A binder at this site must bury hydrophobic side chains while accommodating the charges and exposed backbone groups around them, all of which give up water when the complex forms. The site belongs to a MerR family transcriptional regulator from Actinomycetes, and its partner is an 89-residue minibinder. All structures and binding effects described here are computed, not measured.

Target sequence: MRVGELSARTGVSVRSLRYYEEKGLLSPQRTSAGHRVYATADETRVVKIQNLLRAGFCSSVIQELLPALSEPNRNKQTLASSLAAARTRLESEKQSIEAELVALEQLGISLGLAPDMHVRSEDRSHDPTEIPPAVTFDHRDRRLR

Starting binder: SRRRRPRVVLPMDKEQIEELLSAVAPDDMSDEELRALKRRLEALASRVARKAARGASADELREFAFRELDRILFDVGAMDAGDLEIVVQ

This is the structural model for those sequences.
Amino acid sequence: MRVGELSARTGVSVRSLRYYEEKGLLSPQRTSAGHRVYATADETRVVKIQNLLRAGFCSSVIQELLPALSEPNRNKQTLASSLAAARTRLESEKQSIEAELVALEQLGISLGLAPDMHVRSEDRSHDPTEIPPAVTFDHRDRRLR
Amino acid sequence: SRRRRPRVVLPMDKEQIEELLSAVAPDDMSDEELRALKRRLEALASRVARKAARGASADELREFAFRELDRILFDVGAMDAGDLEIVVQ
């Protein structure tokens, strides 16, 4: 497949695919006209790179791990060690986010607001064209807007 | 010449985000791609500011920013984050 199709299939920009090649993570074949041709194995590698990025791995670690993922039985200790380190980092970030959610809930309580209240005014006066200057909360949807 | 690495000063304000965007954005980015990259840098700046407000050390802020910039810049094919100088103020 050409680079445009690989980009559409993976959601990765053509620029990023060229950058992955520059870093030695992709090695596409060339046509007689010099155009890059990607195989199914190249699409699989791009998906693996994207999954590692989403899991929070930096590029130097991705460059190290990607070959190891091709032979996971031979690289069990390296892979296990890297996954454990990533898990520890992600658990720390998760705890930080959970603390922020607790603080947000406590703020709502201190303001006299019920959990899951919306910032949207539902107090429609009998004049539908009139909007109060203050925003009131409505407990109707679990997401803030 | 090799000493002129783009600087990232933490915490980042609005002007520093624009300077960073200008320094790292590839020349061939579309307006939509540039806006998406800017939003990611703004989100990073906000996360750094919150960590600093909670008492994160200079080393913790630098390490966090490096990891996130590395992922962002690698994802968009911009540059190696190792070519940035990250400074905590």
């Amino acid at each position: 497949m050409r680079v445009g199709e690989l980009s559409a299939r993976t959601g990765v920009s053509v620029r990023s695919l060229r950058y992955y090649e520059e870093k030695g993570l992709l090695s596409p074949q060339r046509t007689s006209a010099g155009h890059r041709v990607y195989a199914t194995a190249d699409e699989t590698r791009v998906v693996k790179i994207q999954n590692l990025l989403r899991a929070g791995f930096c590029s130097s670690v991705i460059q190290e791990l990607l070959p190891a993922l091709s032979e996971p039985n031979r690289n069990k200790q390296t892979l296990a060690s890297s996954l454990a380190a990533a898990r520890t980092r992600l658990e720390s970030e998760k705890q930080s986010i959970e603390a922020e959610l607790v603080a947000l809930e406590q703020l709502g309580i201190s303001l006299g607001l019920a959990p899951d209240m919306h910032v949207r005014s539902e107090d429609r006066s009998h004049d539908p064209t009139e909007i109060p200057p203050a925003v009131t909360f409505d407990h109707r949807d679990r997401r803030l807007r | 010449s090799r000493r002129r690495r783009p600087r990232v000063v933490l915490p980042m304000d609005k002007e520093q985000i624009e300077e960073l965007l200008s320094a790292v954005a590839p020349d061939d980015m579309s307006d939509e791609e540039l806006r998406a990259l800017k939003r990611r840098l703004e989100a990073l700046a906000s996360r750094v500011a919150r960590k600093a407000a909670r008492g994160a050390s200079a080393d913790e802020l630098r390490e966090f920013a490096f990891r996130e910039l590395d992922r962002i810049l690698f994802d968009v094919g911009a540059m190696d984050a190792g070519d940035l100088e990250i400074v905590v103020q």

Each design modifies the best binder so far, called the baseline, and its changes are carried forward only if it does better. Residues belong to the binder unless assigned to the target.

With D28E/D70F, the binder is predicted to grip the target far worse. Loop residue D28 forms a salt bridge with target R15, while D70 in helix 3 hydrogen-bonds to the backbone and side chain of target S59. Phenylalanine cannot make those bonds, which may explain why no reliable binding arrangement emerges.

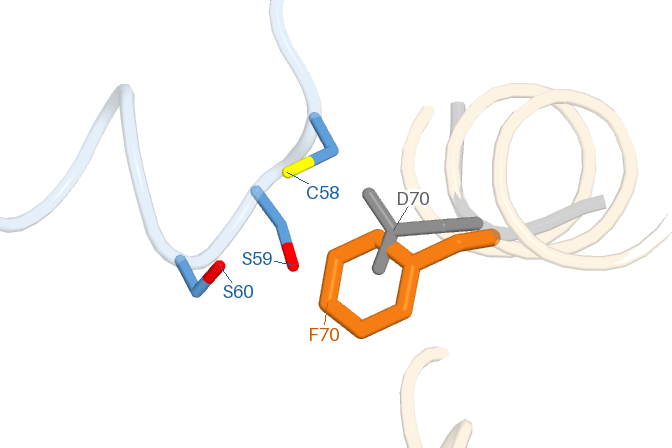
D70F overlaid on the baseline pose near target C58, S59 and S60, with the old side chain gray, the new one orange and target residues blue. The close-ups each come from a single predicted structure, whose polar contacts are dashed; the description keeps to bonds found in a majority of the models.

Grafting R71T/M79F onto the baseline greatly loosens its predicted grip. R71 in helix 3 bonds to the backbone of target L53 and lies against target G56, F57 and C58, while the M79 backbone bonds to target Y19. The variant's placement is uncertain, perhaps because threonine lacks arginine's reach.

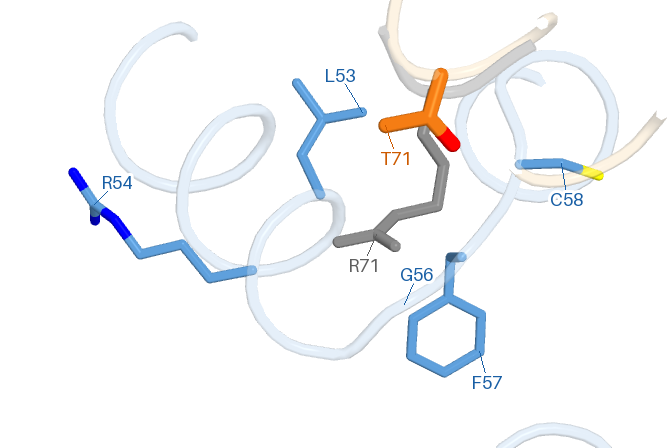
R71T overlaid on the baseline pose near target L53, G56, F57 and C58.

For R67S/G77L, predicted binding suffers severely. Serine removes the helix 3 arginine that sits against the like-charged target R89, yet the complex becomes ill-defined. Loop residue G77 grazes target R15, S16 and Y19, so leucine may crowd them or distort the turn.

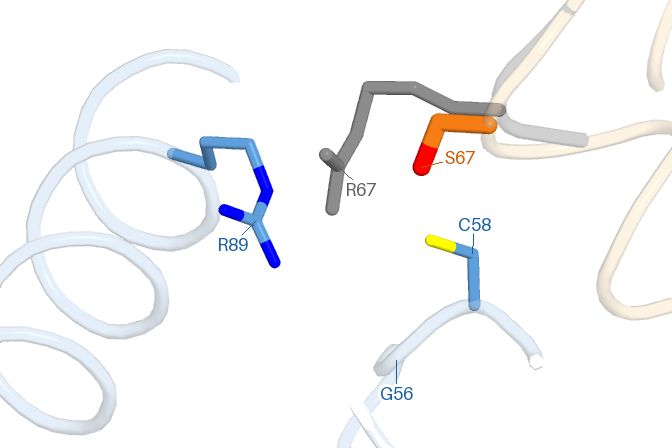
R67S near target G56, C58 and R89.

D75W/V76I renders the binder stickier toward the target in the prediction, and this design becomes the baseline. Both helix 3 positions keep their backbone bonds, 75 to target S16 and 76 to target R15 and S16, as the pose shifts. W75 touches target Q50 as well as target L53, and an indole plausibly suits that leucine better than a carboxylate does, although neither change is tested alone.

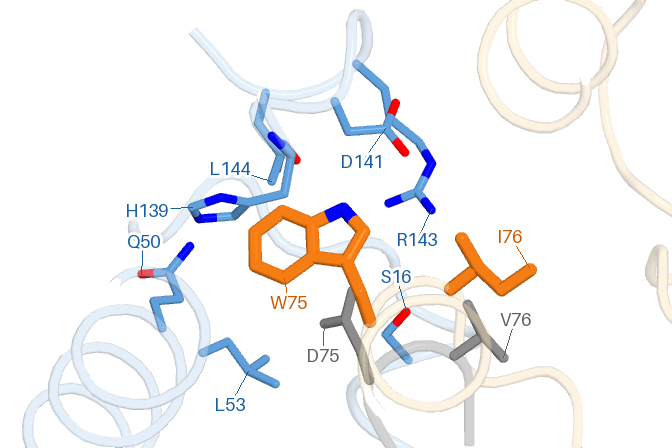
D75W/V76I with nearby target residues including S16, Q50 and L53.

With F74L/W75L, the modelled grip is far worse. F74 in helix 3 nestles among target Y19, Y20, L25, L53 and S59, and leucine no longer reaches target L25. The binder shifts, position 75 loses target Q50, and R71 leaves target F57. The smaller side chains probably fill this surface less completely.

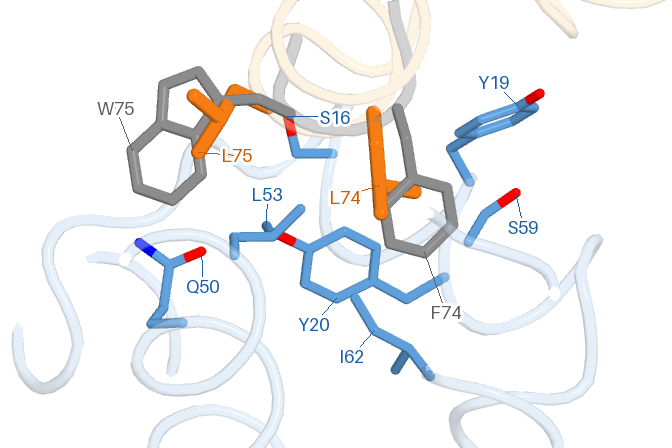
F74L/W75L with target residues including Y19, Y20, Q50 and L53.

Adding R50P/D70E to the baseline loosens its expected grip. E70 preserves the bonds to target S59 in a shifted pose, but P50 only touches target E100, where arginine forms a salt bridge. The lost charge pair, or proline's disruption of helix 2, may be responsible.

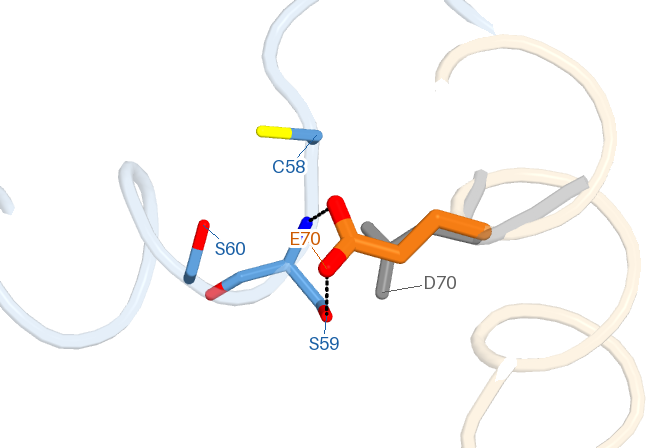
D70E near target C58, S59 and S60.

In the case of E32L/D70G/I76L, computed binding suffers greatly. E32 in helix 2 has no lasting target contact and I76 bonds through its backbone, whereas glycine deletes the carboxylate that engages target S59. That deletion, along with glycine's poor helix propensity, could explain the absence of a dependable pose.

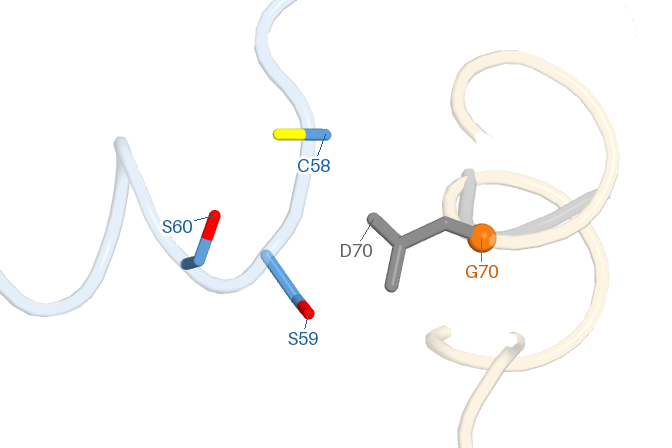
D70G overlaid on the baseline pose near target C58, S59 and S60.

E32H/D70Q/R71K is predicted to make the binder far less sticky. No trustworthy complex emerges, so the new contacts are unknown. Glutamine removes the charge facing target S59, and lysine lacks the flat guanidinium group that may help R71 both bond to target L53 and rest on the adjoining loop.

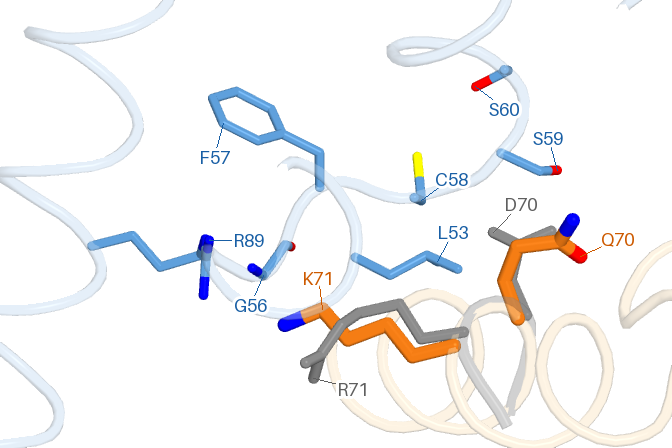
D70Q/R71K overlaid on the baseline pose, with target residues including L53, G56, F57 and S59.

With R40T/I76W, the binder is expected to grip about the same, so the baseline stands. Position 40 in helix 2 makes no persistent contact, and W76 keeps the backbone bonds to target R15 and S16, suggesting that this position tolerates bulk. A shift brings R54 against target E100 and R71 against target L53, without net benefit.

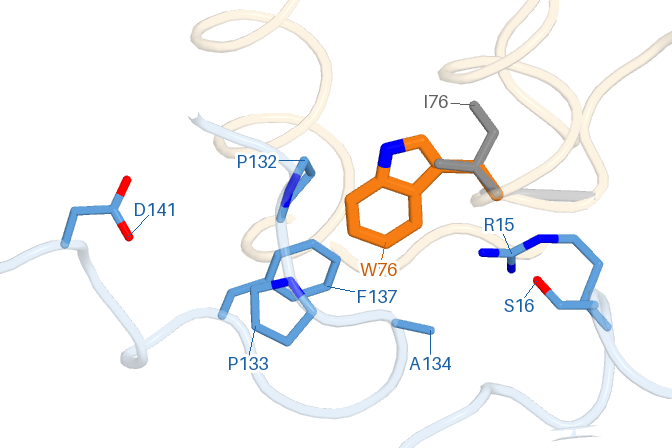
I76W with target residues including R15, S16 and F137.

Grafting R67Y/I76A onto the baseline improves its predicted grip, and both changes are kept. Tyrosine replaces the like-charge pairing with target R89 by a hydrogen bond, also bonds to the backbone of target G56 and C58, and rests against target F57. A76 retains only the bond to target R15. In the adjusted pose, F74 gains target I49 while W75 leaves target Q50 and L53. The tyrosine network is the likelier source of the gain, though it is not isolated.

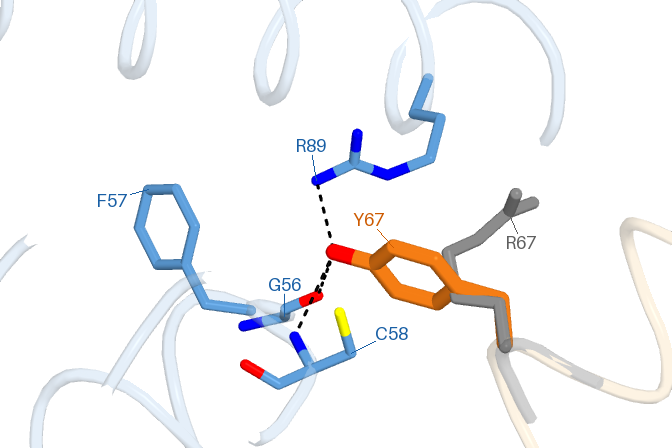
R67Y near target G56, F57, C58 and R89.

For Y67Q/L73V, modelled binding suffers heavily. Glutamine merely brushes target C58, and valine loses the marginal contact of L73 with target Y19. R71 also loses its bond to target L53, and F74 its contact with target I49. Hydrogen-bonding capacity alone seems insufficient at 67, where a rigid ring may position the hydroxyl.

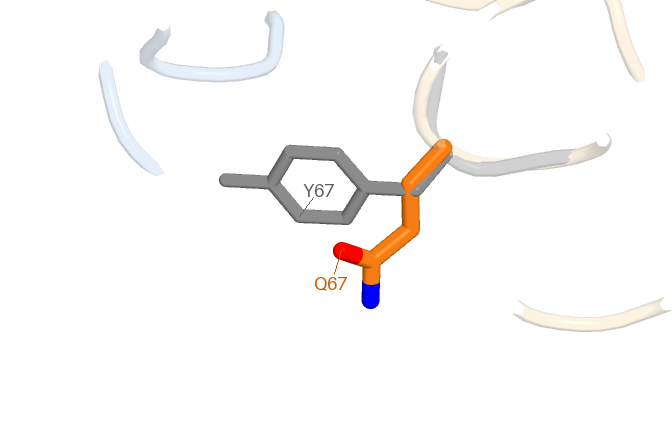
Y67Q, with the baseline binder overlaid on the new pose and no target residue near enough to draw.

E33D/M79E leaves the binder far less sticky in the prediction. The shorter aspartate in helix 2 loses the salt bridge to target R15, and loop position 79 loses its backbone bond to target Y19. M29 and A76 also give up contacts with target R15, and D80 its bond to target Y19, suggesting that this whole edge loosens.

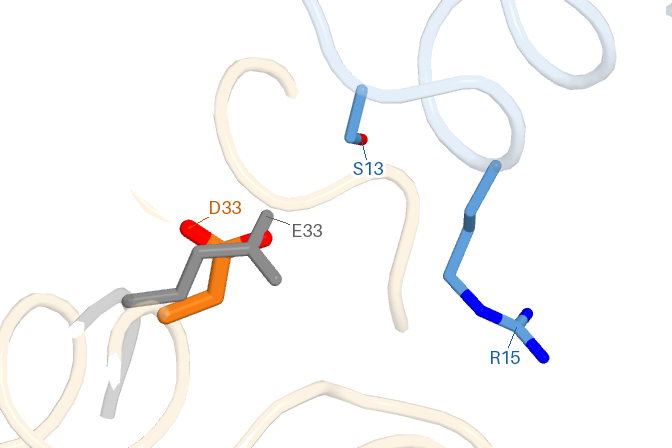
E33D near target S13 and R15.

With Y67R/W75E, the computed grip is worse. Arginine trades the tyrosine network for renewed proximity to the positive target R89, a plausible penalty. E75 keeps the backbone bond to target S16 and touches target L53, while the backbone bond to target R15 passes from A76 to D28.

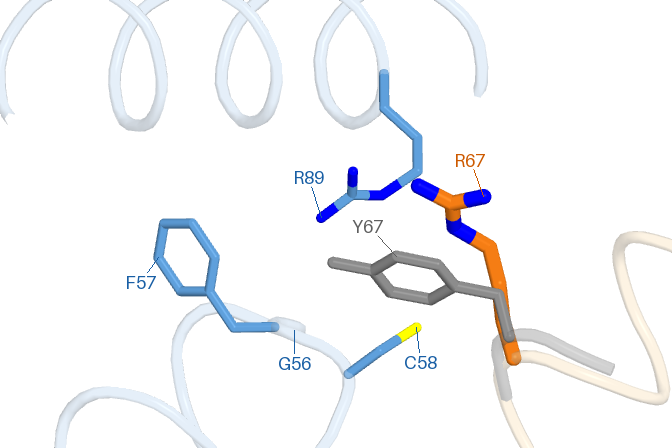
Y67R near target G56, F57, C58 and R89.

Introducing Y67R/A76M into the baseline loosens its predicted grip. The tyrosine bonds again disappear, and M76 only skims target R15 and S16. The shifted binder gains some contacts but loses others, including the salt bridge from R47 to target E93. Two setbacks sharing the same reversion strengthen the case for tyrosine.

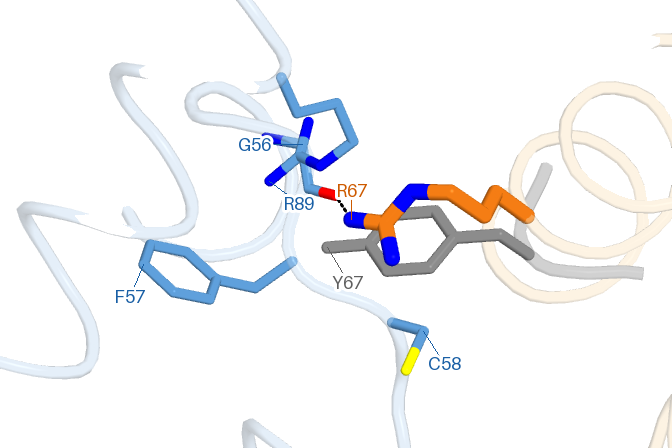
Y67R beside target G56, F57, C58 and R89.

As for E33D/D70F, expected binding suffers sharply. The binder cannot be placed with confidence. A likely reason is that two polar anchors are disturbed together, the salt bridge from E33 to target R15 and the bonds from D70 to target S59.

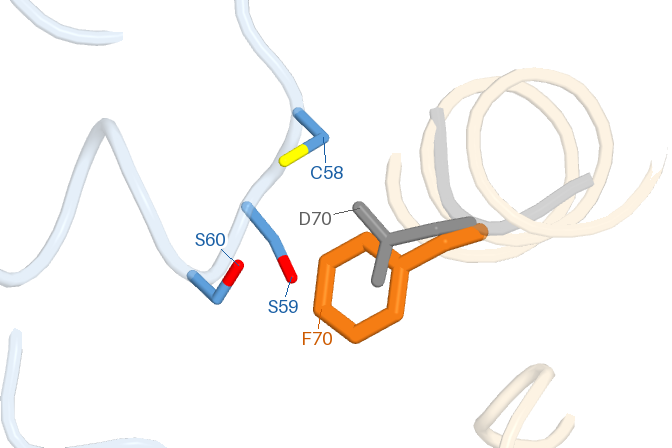
D70F overlaid on the baseline pose near target C58, S59 and S60.

M29L/F74I renders the modelled binder far less sticky. In the baseline, loop residue M29 leans on target R15 and F74 occupies the hydrophobic pocket. A short, branched isoleucine probably cannot fill the ring's space, although no settled pose is available to confirm this.

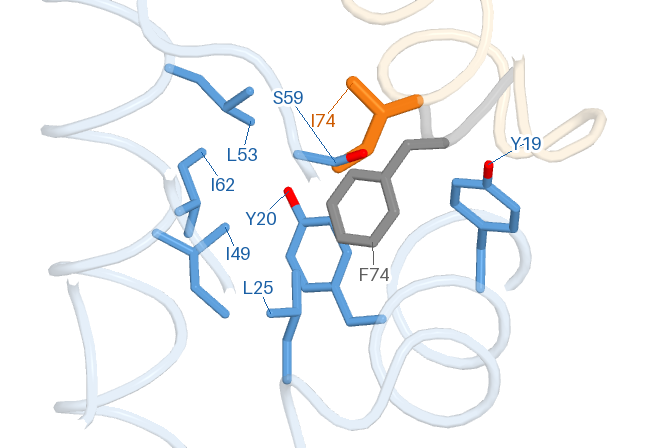
F74I among target Y19, Y20, L25, I49, L53, S59 and I62.

With K14R/Q16A/A78L, the binder is predicted to grip better and becomes the baseline. Positions 14 and 16 in helix 1 have no stable target contact before or after, and loop residue L78 only begins to graze target R15 and Y19. F74 gains target I62, and the A76 backbone bond moves from target R15 to target S16. The changed residues' own contacts do not explain the gain.

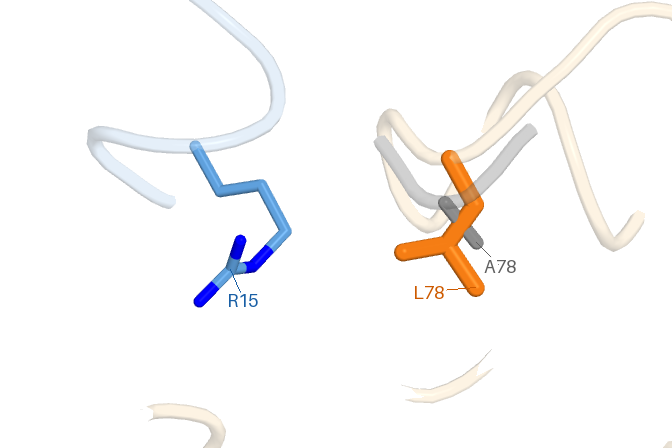
A78L near target R15.

Grafting F74L/D80N onto the baseline loosens its computed grip. Leucine loses target I49 and I62, while loop residue N80 keeps the backbone bond to target Y19 but forfeits the salt bridge to target K23. The pose shifts and A76 loses its bond to target S16. Both poorer pocket filling and the missing charge may contribute.

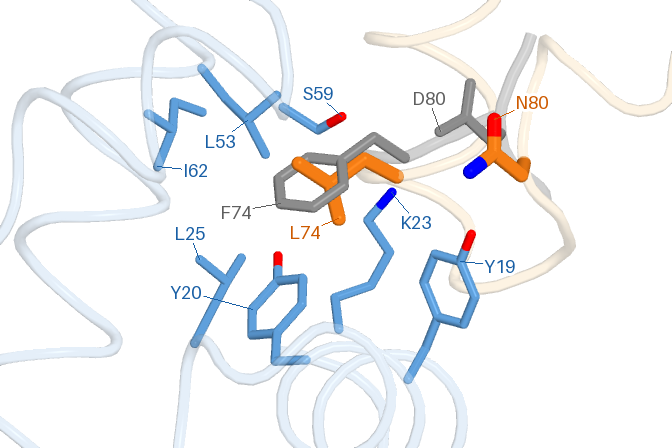
F74L/D80N with target residues including Y19, Y20, K23 and I62.

For R47N/R71V, predicted binding suffers greatly. Asparagine removes the helix 2 charge paired with target E93, and valine's side chain cannot reproduce the bond from R71 to the backbone of target L53. Either loss could account for the lack of a credible bound arrangement.

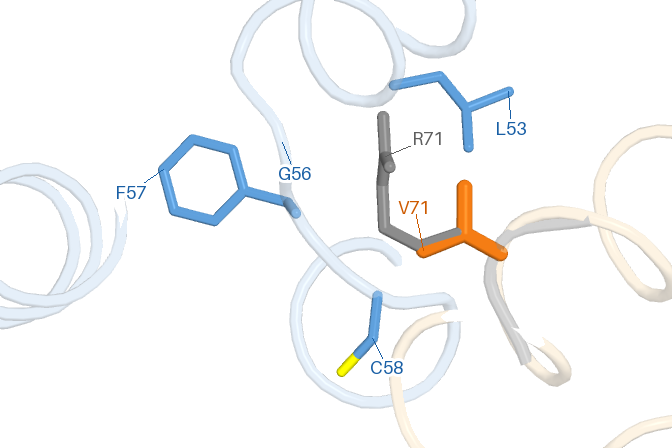
R71V overlaid on the baseline pose near target L53, G56, F57 and C58.

The best design overall carries K14R/Q16A/R67Y/D75W/V76A/A78L and is predicted to bind far better than the starting binder.

Final sequence: SRRRRPRVVLPMDREAIEELLSAVAPDDMSDEELRALKRRLEALASRVARKAARGASADELREFAFYELDRILFWAGLMDAGDLEIVVQ

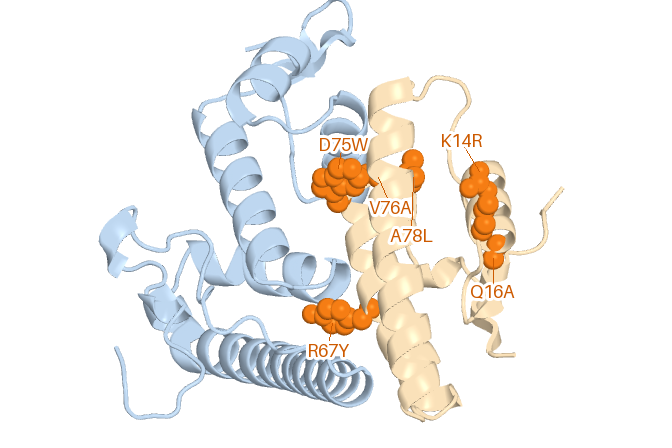
The final complex, with the target pale blue, the binder pale orange and side chains that differ from the start as orange spheres.

The predictions favor an interface built on helix 3, although every preference is inferred from combined changes. They favor phenylalanine at 74 to fill the hydrophobic pocket, tyrosine at 67 to bond to target R89 and the target's G56 to C58 loop, a carboxylate at 70 facing target S59, and arginine at 71 to reach the backbone of target L53. Positions 75, 76, 77 and 79 bond through their backbones to target S16 or Y19. Tryptophan at 75 accompanies a gain, and 76 appears to accept both small and large side chains.

Around this core, the predictions favor complementary charges: acids at 28 and 33 toward target R15, aspartate at 80 toward target K23, and basic residues at 47, 50 and 51 toward target E93 and E100. They disfavor aliphatic replacements at 74, uncharged residues at 70, shorter side chains at 33 or 71, proline within helix 2, and a positive charge beside target R89.